The target was a cupin type-2 domain-containing protein from Rhodospirillales.

Target sequence: MVRRHVISQTEHAVVTGWHVLPGQGLEPHRHPEGQDTWVVLAGEADYLMGGGKSRKIKTGDIAIATTGQVHGARNTGTSPFIFVSTVTPADAGVEPGEN

Starting antibody Fv, numbered sequentially along each chain: VH: QVQLQESGPGLVKPSETLSLTCTVSGGTSISKIPYLGWIRQPPGKGLEWIGSIDNDGELSYNPSLKSRVTISVDTSKNQFSLKMNSMTAADTAVYYCARSGDRDPGWFYDENSIPLEYWGQGTLVTVSS VL: QSALTQPPSVSGAPGQRVAISCTGSSAVFGAGNFVHWYQQLPRTAPKLLIYGNKRRPSGVPDRFSGSQSGTSASLVITGLQPEDEADYFCQSWDDNVETLVFGTGTKVTVL

Modelled complex:
């Protein structure tokens, strides 16, 4: 399964490290009361934006899903995709998104 | 036709070790199931998570039980097991095994978000002298 | 103490609407944890009723719906039927203690 580790959690933000192996992904989701900033540390993936839209993201990229924006990932590659997620505020919530 | 069946003793003496086995049938091989878990319910009370093992072999245990619990998998028999040491009367409960669904392992779930789609019928374990 | 609190009981007449709350903290309802709901009929195992806050497994009627907002989740049953008399549990993950958490449980009584 996909692995996550909470690095820091305060009222202001949740900072989480994510490890996504080849063939794994994060289901499209959104944060109804906040935003999610990803910083890619290793590998590459398809960044899912809902409605069947995606773009490639890779090491060094920053992707931001603002309030209510659908986002996810699909690792169709051959190496681990590793990123740090910062969700602000910590009580931003999470809901399933559309494909 | 996914089925889970708990087996093991219904009566355990205080201080002894409980050993339960869950046999998983009617679906994919146990080695491909993302999440396998043990849950208990004292008579007339709520559900308490005991622990789990994922398809990568990673174990997670309820911190209140961690010191006396061991979960293991036997893939050749499609079974996973619970051992709980130092049983007391407070451990009297119905013990359930449960698992996640078969679809898209690793695409849409992490261990923190995965639902328990299939449950065994449960087995009552009584701790009494 | 459970990190997810539910009312001990709710009741309604056949055909009415009932709602069950599940209240927690940002560690349970934060940015990464979905809520699932289980129905437990008397003397039976729990059955998955709602997953991913609002999704229904195959075979669950659309009169069951779920939602999550802030530090609370809700299960709504419309068109209440006698067979809905059961215990209902929410379930999530607690990021602080790294444990799977079940709610305290709610008994639904059909009058």
């Amino acid at each position: 399964m996909v692995r996550r580790h909470v690095i820091s959690q305060t009222e202001h933000a949740v900072v989480t490290g994510w490890h996504v192996l080849p063939g794994q992904g994060l289901e499209p989701h959104r944060h109804p009361e906040g935003q999610d900033t990803w910083v890619v540390l290793a590998g590459e993936a398809d960044y899912l934006m809902g409605g069947g839209k995606s773009r490639k993201i890779k090491t060094g990229d920053i992707a931001i899903a603002t309030t209510g924006q659908v986002h996810g990932a699909r690792n169709t590659g051959t190496s681990p995709f590793i990123f740090v997620s910062t969700v602000t505020p910590a009580d931003a919530g999470v809901e399933p998104g559309e494909n | 036709q996914v089925q889970l069946q708990e087996s093991g003793p219904g009566l355990v003496k205080p201080s002894e070790t409980l050993s339960l086995t869950c046999t998983v049938s009617g679906g994919t091989s146990i080695s491909k199931i993302p999440y396998l878990g043990w849950i208990r319910q004292p008579p007339g009370k709520g559900l308490e998570w005991i622990g789990s093992i994922d398809n990568d072999g990673e174990l997670s245990y309820n911190p209140s039980l961690k010191s006396r619990v061991t979960i293991s998998v036997d893939t050749s028999k499609n079974q996973f097991s619970l051992k709980m040491n130092s049983m007391t009367a407070a451990d009297t409960a119905v013990y359930y095994c449960a698992r996640s669904g078969d679809r898209d392992p690793g695409w849409f779930y992490d261990e923190n978000s995965i639902p328990l789609e299939y449950w065994g019928q449960g087995t009552l374990v009584t701790v009494s002298s | 103490q459970s990190a997810l609190t539910q009312p001990p009981s709710v009741s309604g007449a056949p055909g009415q609407r009932v709602a069950i709350s599940c209240t927690g903290s940002s560690a349970v309802f934060g940015a990464g944890n979905f809520v699932h709901w289980y129905q437990q009929l008397p003397r039976t195992a729990p059955k998955l009723l709602i997953y991913g806050n609002k999704r229904r497994p195959s075979g669950v009627p659309d009169r069951f719906s779920g939602s999550q907002s802030g530090t609370s989740a809700s299960l709504v049953i419309t068109g209440l039927q006698p067979e809905d008399e059961a215990d209902y549990f929410c379930q999530s993950w607690d990021d602080n203690v790294e444990t799977l958490v079940f709610g305290t449980g709610t008994k639904v009584t059909v009058l």

All structures and effects described here came from computation, not from experiment.

## Trial 1: VL R55G

VL Arg55, in CDR-L2, hydrogen-bonded to the backbone of target Gly97. Once R55G was introduced, the predicted interaction weakened sharply. The variant could not be placed reliably, though losing that bond and loosening the loop may both have mattered.

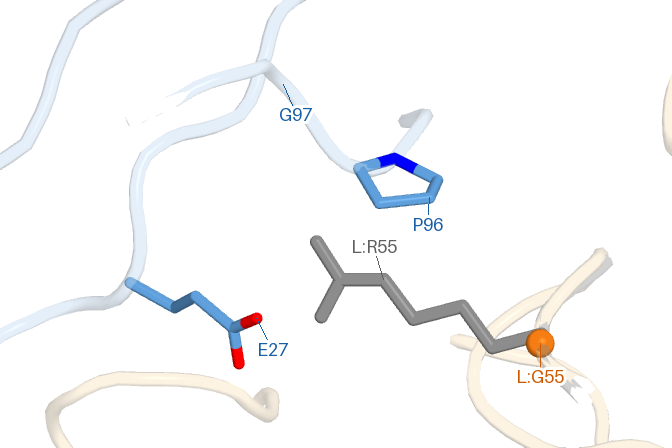
VL R55G, overlaid on the earlier pose near target Glu27, Pro96 and Gly97, with the old side chain gray, the new orange and target residues blue. These views use one predicted model apiece and draw its polar contacts as dashes; only those that persist from model to model count as bonds in the text.

## Trial 2: VH N112Y

VH Asn112, in CDR-H3, lay against target Arg4. With N112Y in place, the binder was predicted to underperform the starting design. Its pose was uncertain, so crowding by the larger ring was only a guess.

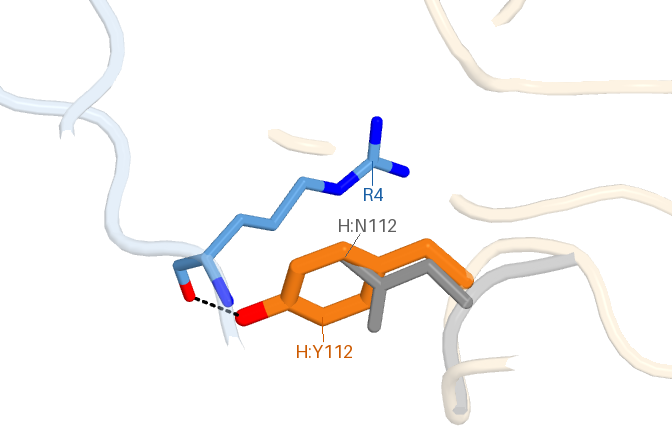
VH N112Y beside target Arg4.

## Trial 3: VH P34G and N55Y

VH Pro34, in CDR-H1, rested on target Met1, which VH Asn55 only grazed. For predicted binding, P34G with N55Y was strongly detrimental. No dependable pose emerged to distinguish lost proline rigidity from added tyrosine bulk.

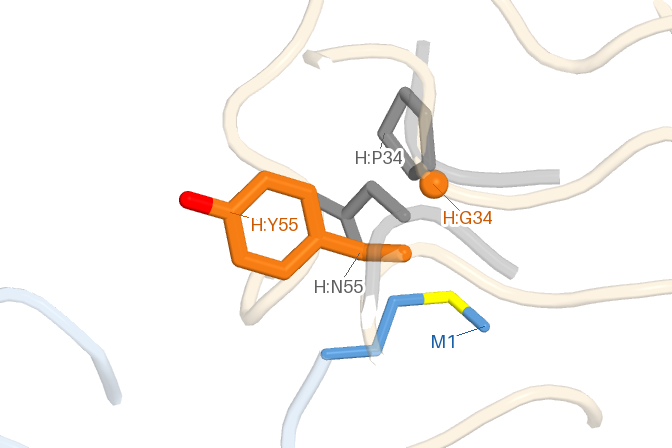
VH P34G and N55Y, overlaid on the earlier pose at target Met1.

## Trial 4: VL F34M and K54L

VL Phe34, in CDR-L1, covered target Val94, Glu95 and Pro96, and VL Lys54 also met Pro96. The computed effect of F34M with K54L was highly unfavorable. The pose was unresolved, but altering both partners of Pro96 may have undermined that patch.

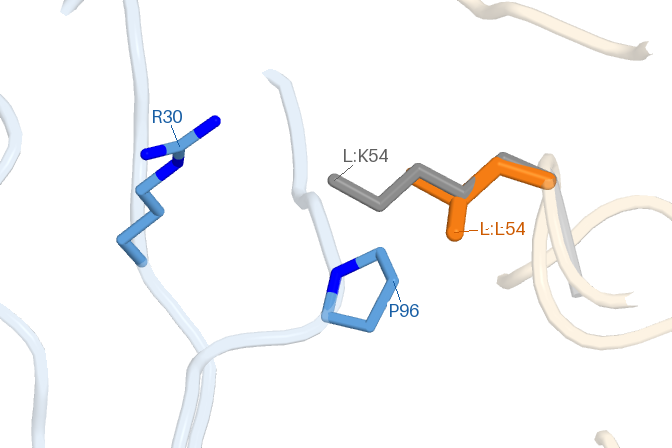
VL K54L, overlaid on the earlier pose near target Arg30 and Pro96.

## Trial 5: VH I114S

VH Ile114, in CDR-H3, merely brushed target Met1. I114S gave a much worse predicted binder, with no trustworthy pose. So slight a contact did not explain this; the isoleucine may have supported the loop's shape.

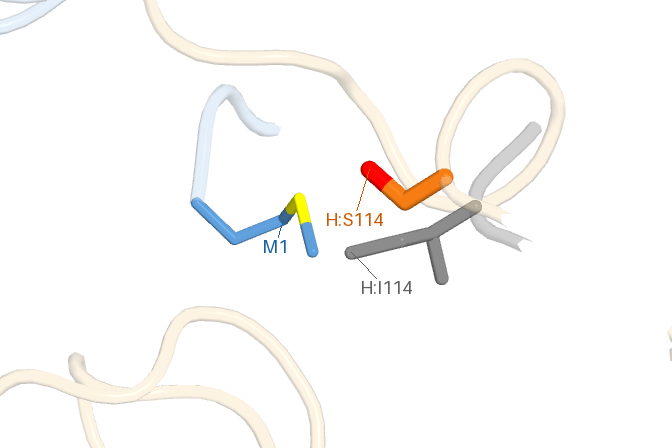
VH I114S near target Met1.

## Trial 6: VL S26T and R55Y

VL Ser26 sat against target Asp91, and VL Arg55 bonded to the backbone of target Gly97. For this binder, S26T with R55Y hindered predicted binding. The geometry was too uncertain to suggest a cause, and the starting design remained the best so far.

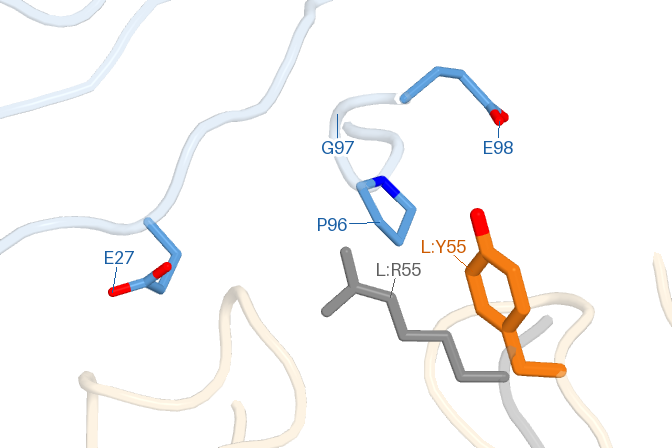
VL R55Y with target Glu27, Pro96, Gly97 and Glu98.

## Trial 7: VH D110S and VL G32R

VH Asp110, in CDR-H3, formed a salt bridge with target Arg4, to which VL Gly32, in CDR-L1, made a backbone hydrogen bond. Once D110S and G32R were introduced, the predicted interaction stayed about the same. VH Ser110 gave up the bridge, while VL Arg32 kept the backbone bond, leaned on Arg4 and hydrogen-bonded to target Ser85. Gain and loss may have cancelled.

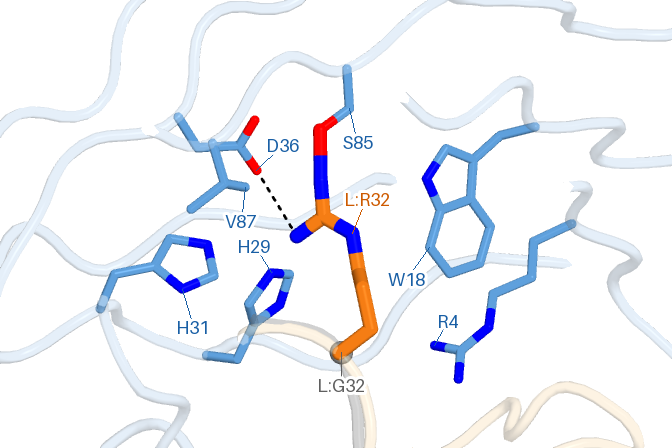
VL G32R among target Arg4, Trp18, His29, His31, Asp36, Ser85 and Val87.

## Trial 8: VL G32W

VL Gly32 held target Arg4 through its backbone alone. With G32W in place, the binder was predicted to outperform the starting design by a wide margin, and it became the best design so far.

The tryptophan nestled against target Arg4, Trp18, His29, His31 and Val87. Its broad ring probably filled a partly aromatic pocket that glycine had left empty. Nearby, VL Gly30 and Asn53 gained hydrogen bonds to target Gly93 and Glu95, respectively, while VL Asn33 and Arg55 lost theirs to target Arg4 and Gly97.

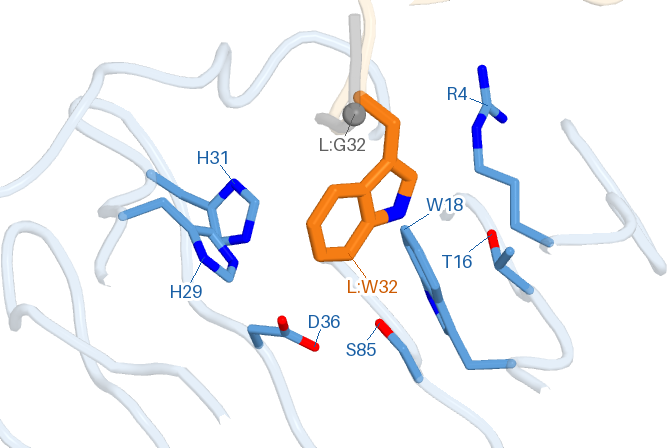
VL G32W among target Arg4, Thr16, Trp18, His29, His31, Asp36 and Ser85.

## Trial 9: VH D54L and Y109F

VH Asp54, in CDR-H2, and VH Tyr109, in CDR-H3, both touched target Met1. As far as predicted binding went, D54L with Y109F was neutral. The leucine kept its contact and the phenylalanine nearly lost it, suggesting some latitude around Met1.

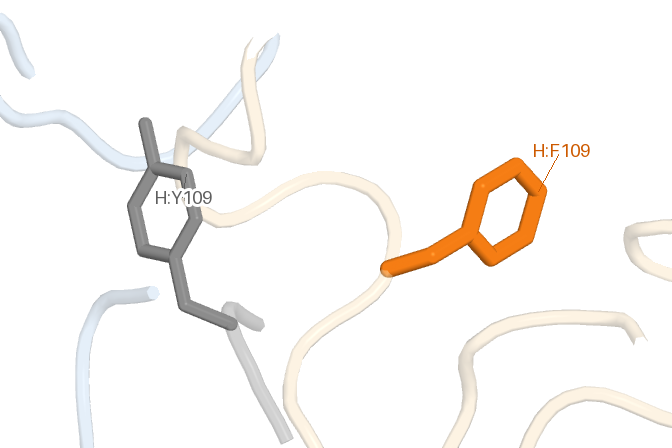
VH Y109F, with the old binder overlaid on the new pose and no target residue close enough to draw.

## Trial 10: VH Y109A

VH Tyr109 lay against target Met1. The computed effect of Y109A was essentially nil. Alanine only skimmed target Val2, so the ring had apparently contributed little.

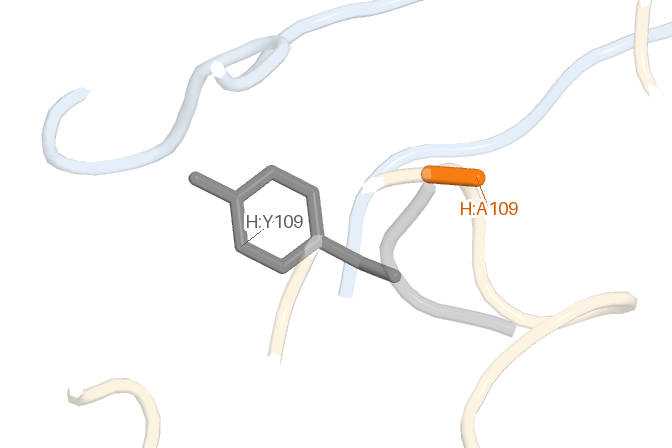
VH Y109A, with the old binder overlaid on the new pose and no target residue within drawing range.

## Trial 11: VH Y109D and VL A31S

VH Tyr109 contacted target Met1, and VL Ala31 sat on target Val14 and Val87. Y109D with A31S made a worse predicted binder. The aspartate hardly reached the target; VL Ser31 left Val14 but made backbone hydrogen bonds with target His31 and Ala90. Since the tyrosine had been dispensable, the cost may have come from the new charge or from a hydroxyl beside hydrophobic Val87.

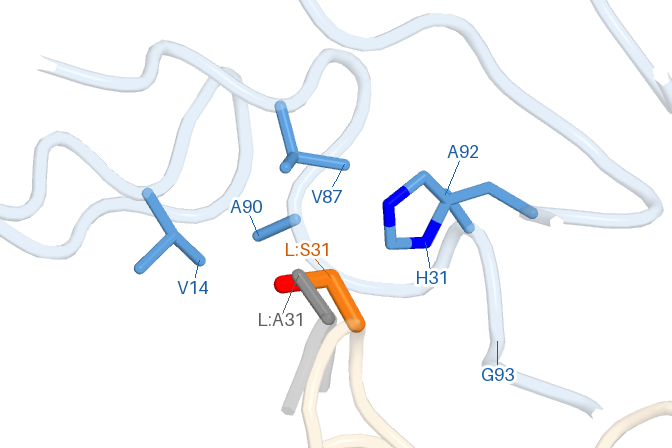
VL A31S with target Val14, His31, Val87, Ala90, Ala92 and Gly93.

## Trial 12: VH E111G and VL K54R

VH Glu111, in CDR-H3, no longer had a consistent target contact. VL Lys54 rested on target Pro96, near the positive charge of target Arg30. For this binder, E111G with K54R helped predicted binding, and both swaps joined G32W in the best design so far.

VL Arg54 remained by Pro96 and Arg30 and added a salt bridge to target Glu95, while VH Gly111 just grazed target Met1. Arginine's longer reach was a plausible reason, but dropping the glutamate could also have relaxed CDR-H3, and neither swap was tried alone.

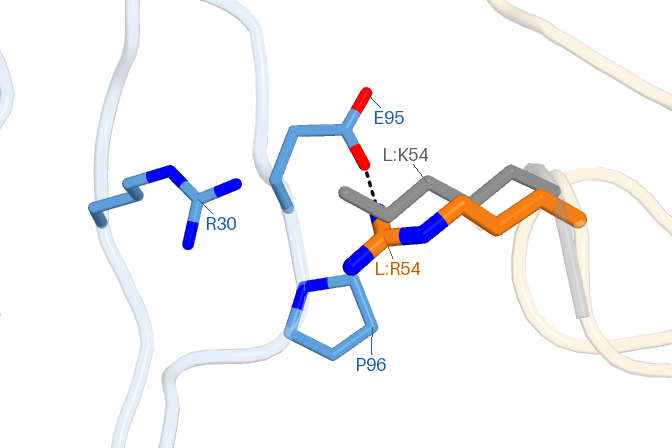
VL K54R with target Arg30, Glu95 and Pro96.

## Trial 13: VH W107E and D110W

VH Trp107, in CDR-H3, spread across target Trp18, Leu26, Glu27, His29 and Val94, and VH Asp110 paired with target Arg4. Once W107E and D110W were introduced, the predicted interaction weakened. VH Glu107 formed a salt bridge with target Arg74 but sat near like-charged Glu27, and VH Trp110 moved against target His29. These contacts apparently could not replace the broad aromatic packing and the bridge to Arg4.

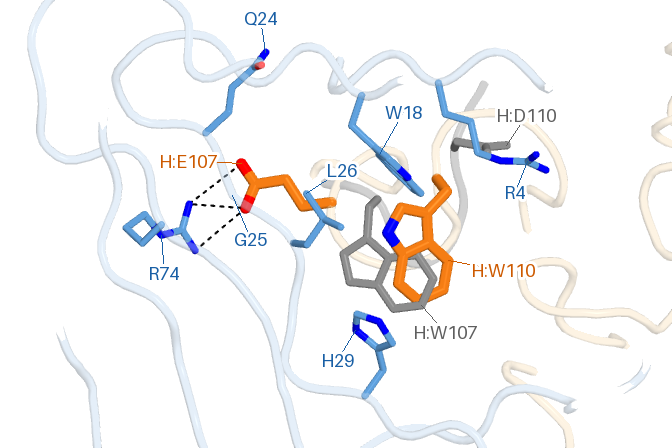
VH W107E and D110W with target Arg4, Trp18, Gln24, Gly25, Leu26, His29 and Arg74.

## Trial 14: VL D95N

VL Asp95, in CDR-L3, also formed a salt bridge with target Arg4. With D95N in place, the binder was predicted to roughly match the best design so far, and the swap was not kept. Asparagine hydrogen-bonded to target Arg4 and Gln9 and touched target Val6, which probably made up for the missing charge.

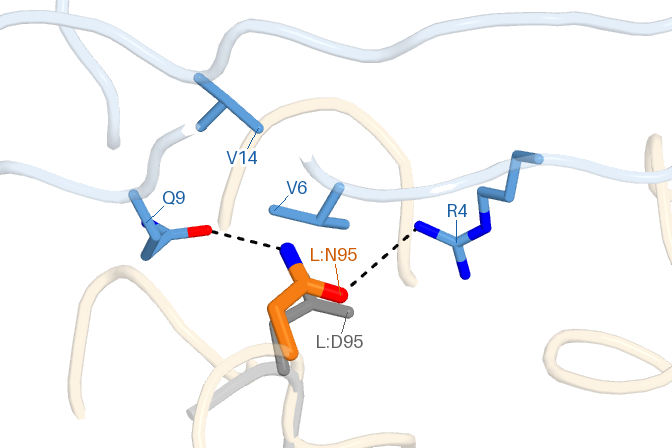
VL D95N with target Arg4, Val6, Gln9 and Val14.

## Trial 15: VH D110W

VH Asp110 was paired with target Arg4. For predicted binding, D110W alone was detrimental. The tryptophan found no lasting partner, and new contacts from VH Phe108 to target Val2, Arg4 and Trp18 seemingly failed to repay the lost salt bridge.

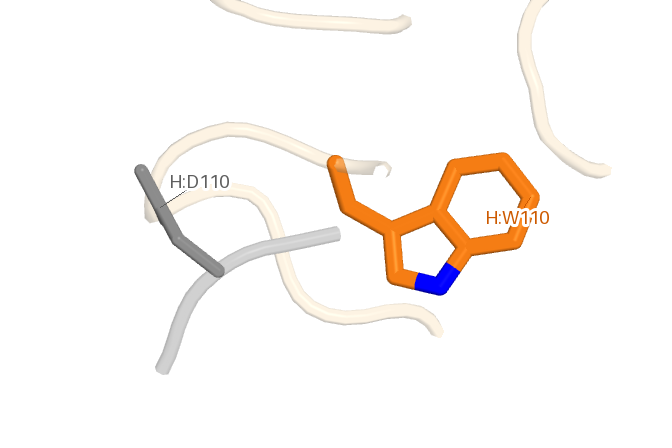
VH D110W, with the old binder overlaid on the new pose and no target residue near enough to show.

## Trial 16: VH N112Y

In the best design so far, VH Asn112 made no regular contact with the target. The computed effect of N112Y was unfavorable here too. The tyrosine lay on target Arg4 and hydrogen-bonded to its backbone, but the bridge from VH Asp110 disappeared. The ring may have displaced a more useful interaction.

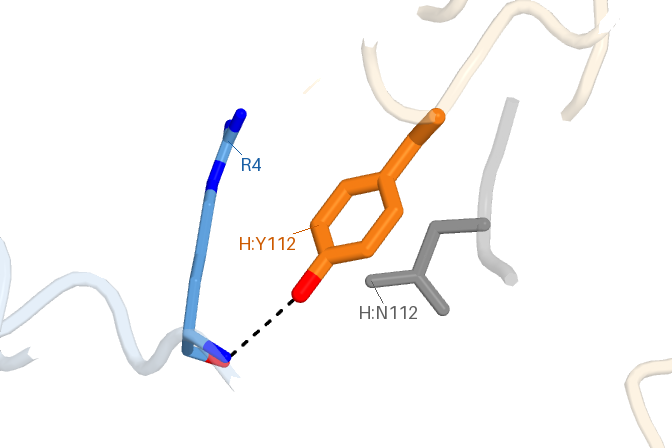
VH N112Y at target Arg4.

## Trial 17: VH D110W and VL R55K

VH Asp110 bridged to target Arg4, and VL Arg55 now rested on target Pro96. D110W with R55K yielded a worse predicted binder. The lysine preserved its contact, whereas the tryptophan left Arg4 and only brushed Pro96. D110W alone could account for the decline, leaving the effect of R55K unclear.

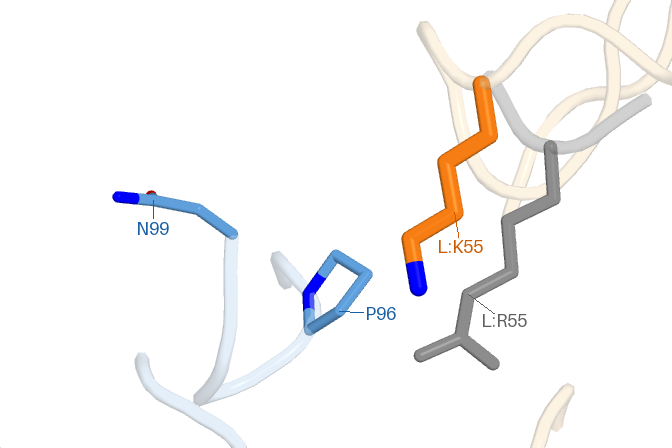
VL R55K with target Pro96 and Asn99.

## Trial 18: VH P34D and D54S

VH Pro34 and Asp54 both touched target Met1, and Asp54 also formed a salt bridge with target Arg3. For this binder, P34D with D54S hindered predicted binding. VH Asp34 still met Met1, but VH Ser54 offered Arg3 only a hydrogen bond, and VH Asp56 lost its bond to the Met1 backbone. Weaker charge pairing or the missing proline could have been responsible.

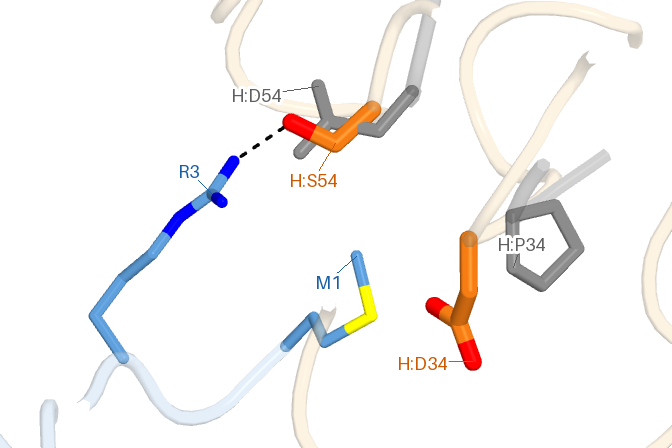
VH P34D and D54S with target Met1 and Arg3.

## The resulting design

The best design overall came from trial 12 and carried VL G32W, VL K54R and VH E111G. It was predicted to bind far better than the start, with moderate confidence in the modelled interface.

Its sequence: VH: QVQLQESGPGLVKPSETLSLTCTVSGGTSISKIPYLGWIRQPPGKGLEWIGSIDNDGELSYNPSLKSRVTISVDTSKNQFSLKMNSMTAADTAVYYCARSGDRDPGWFYDGNSIPLEYWGQGTLVTVSS VL: QSALTQPPSVSGAPGQRVAISCTGSSAVFGAWNFVHWYQQLPRTAPKLLIYGNRRRPSGVPDRFSGSQSGTSASLVITGLQPEDEADYFCQSWDDNVETLVFGTGTKVTVL

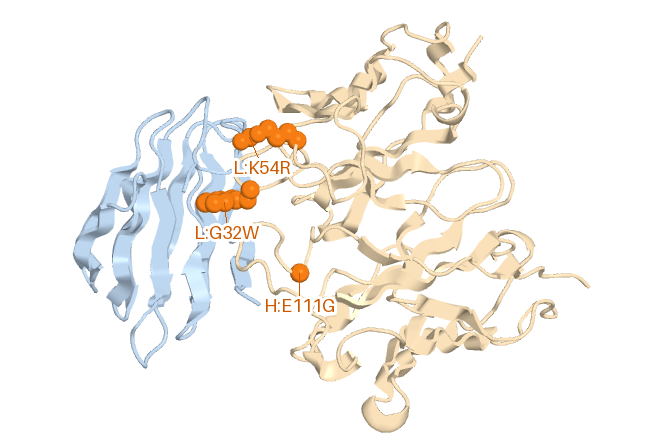
The whole final complex, with the target pale blue, the binder pale orange and side chains differing from the start as orange spheres.

Above all, the predictions favored a large aromatic side chain at VL 32, against target Arg4, Trp18, His29, His31 and Val87. They also favored acidic residues facing the target's N-terminal arginines: VH Asp110 at Arg4, and probably VH Asp54 and Asp56 at Arg3. With less certainty, because these positions changed only in pairs, they favored VH Trp107 across target Trp18 and Leu26, VL Ala31 on Val87, VL Phe34 over Val94 to Pro96, VL Arg54 reaching Glu95, and VH Gly111.

VH 109 tolerated a much smaller side chain, and VL 95 a neutral polar one. The predictions argued against bulky rings at VH 110 and 112, against stripping VL Arg55 or shrinking VH Ile114, and more tentatively against replacing VH Pro34.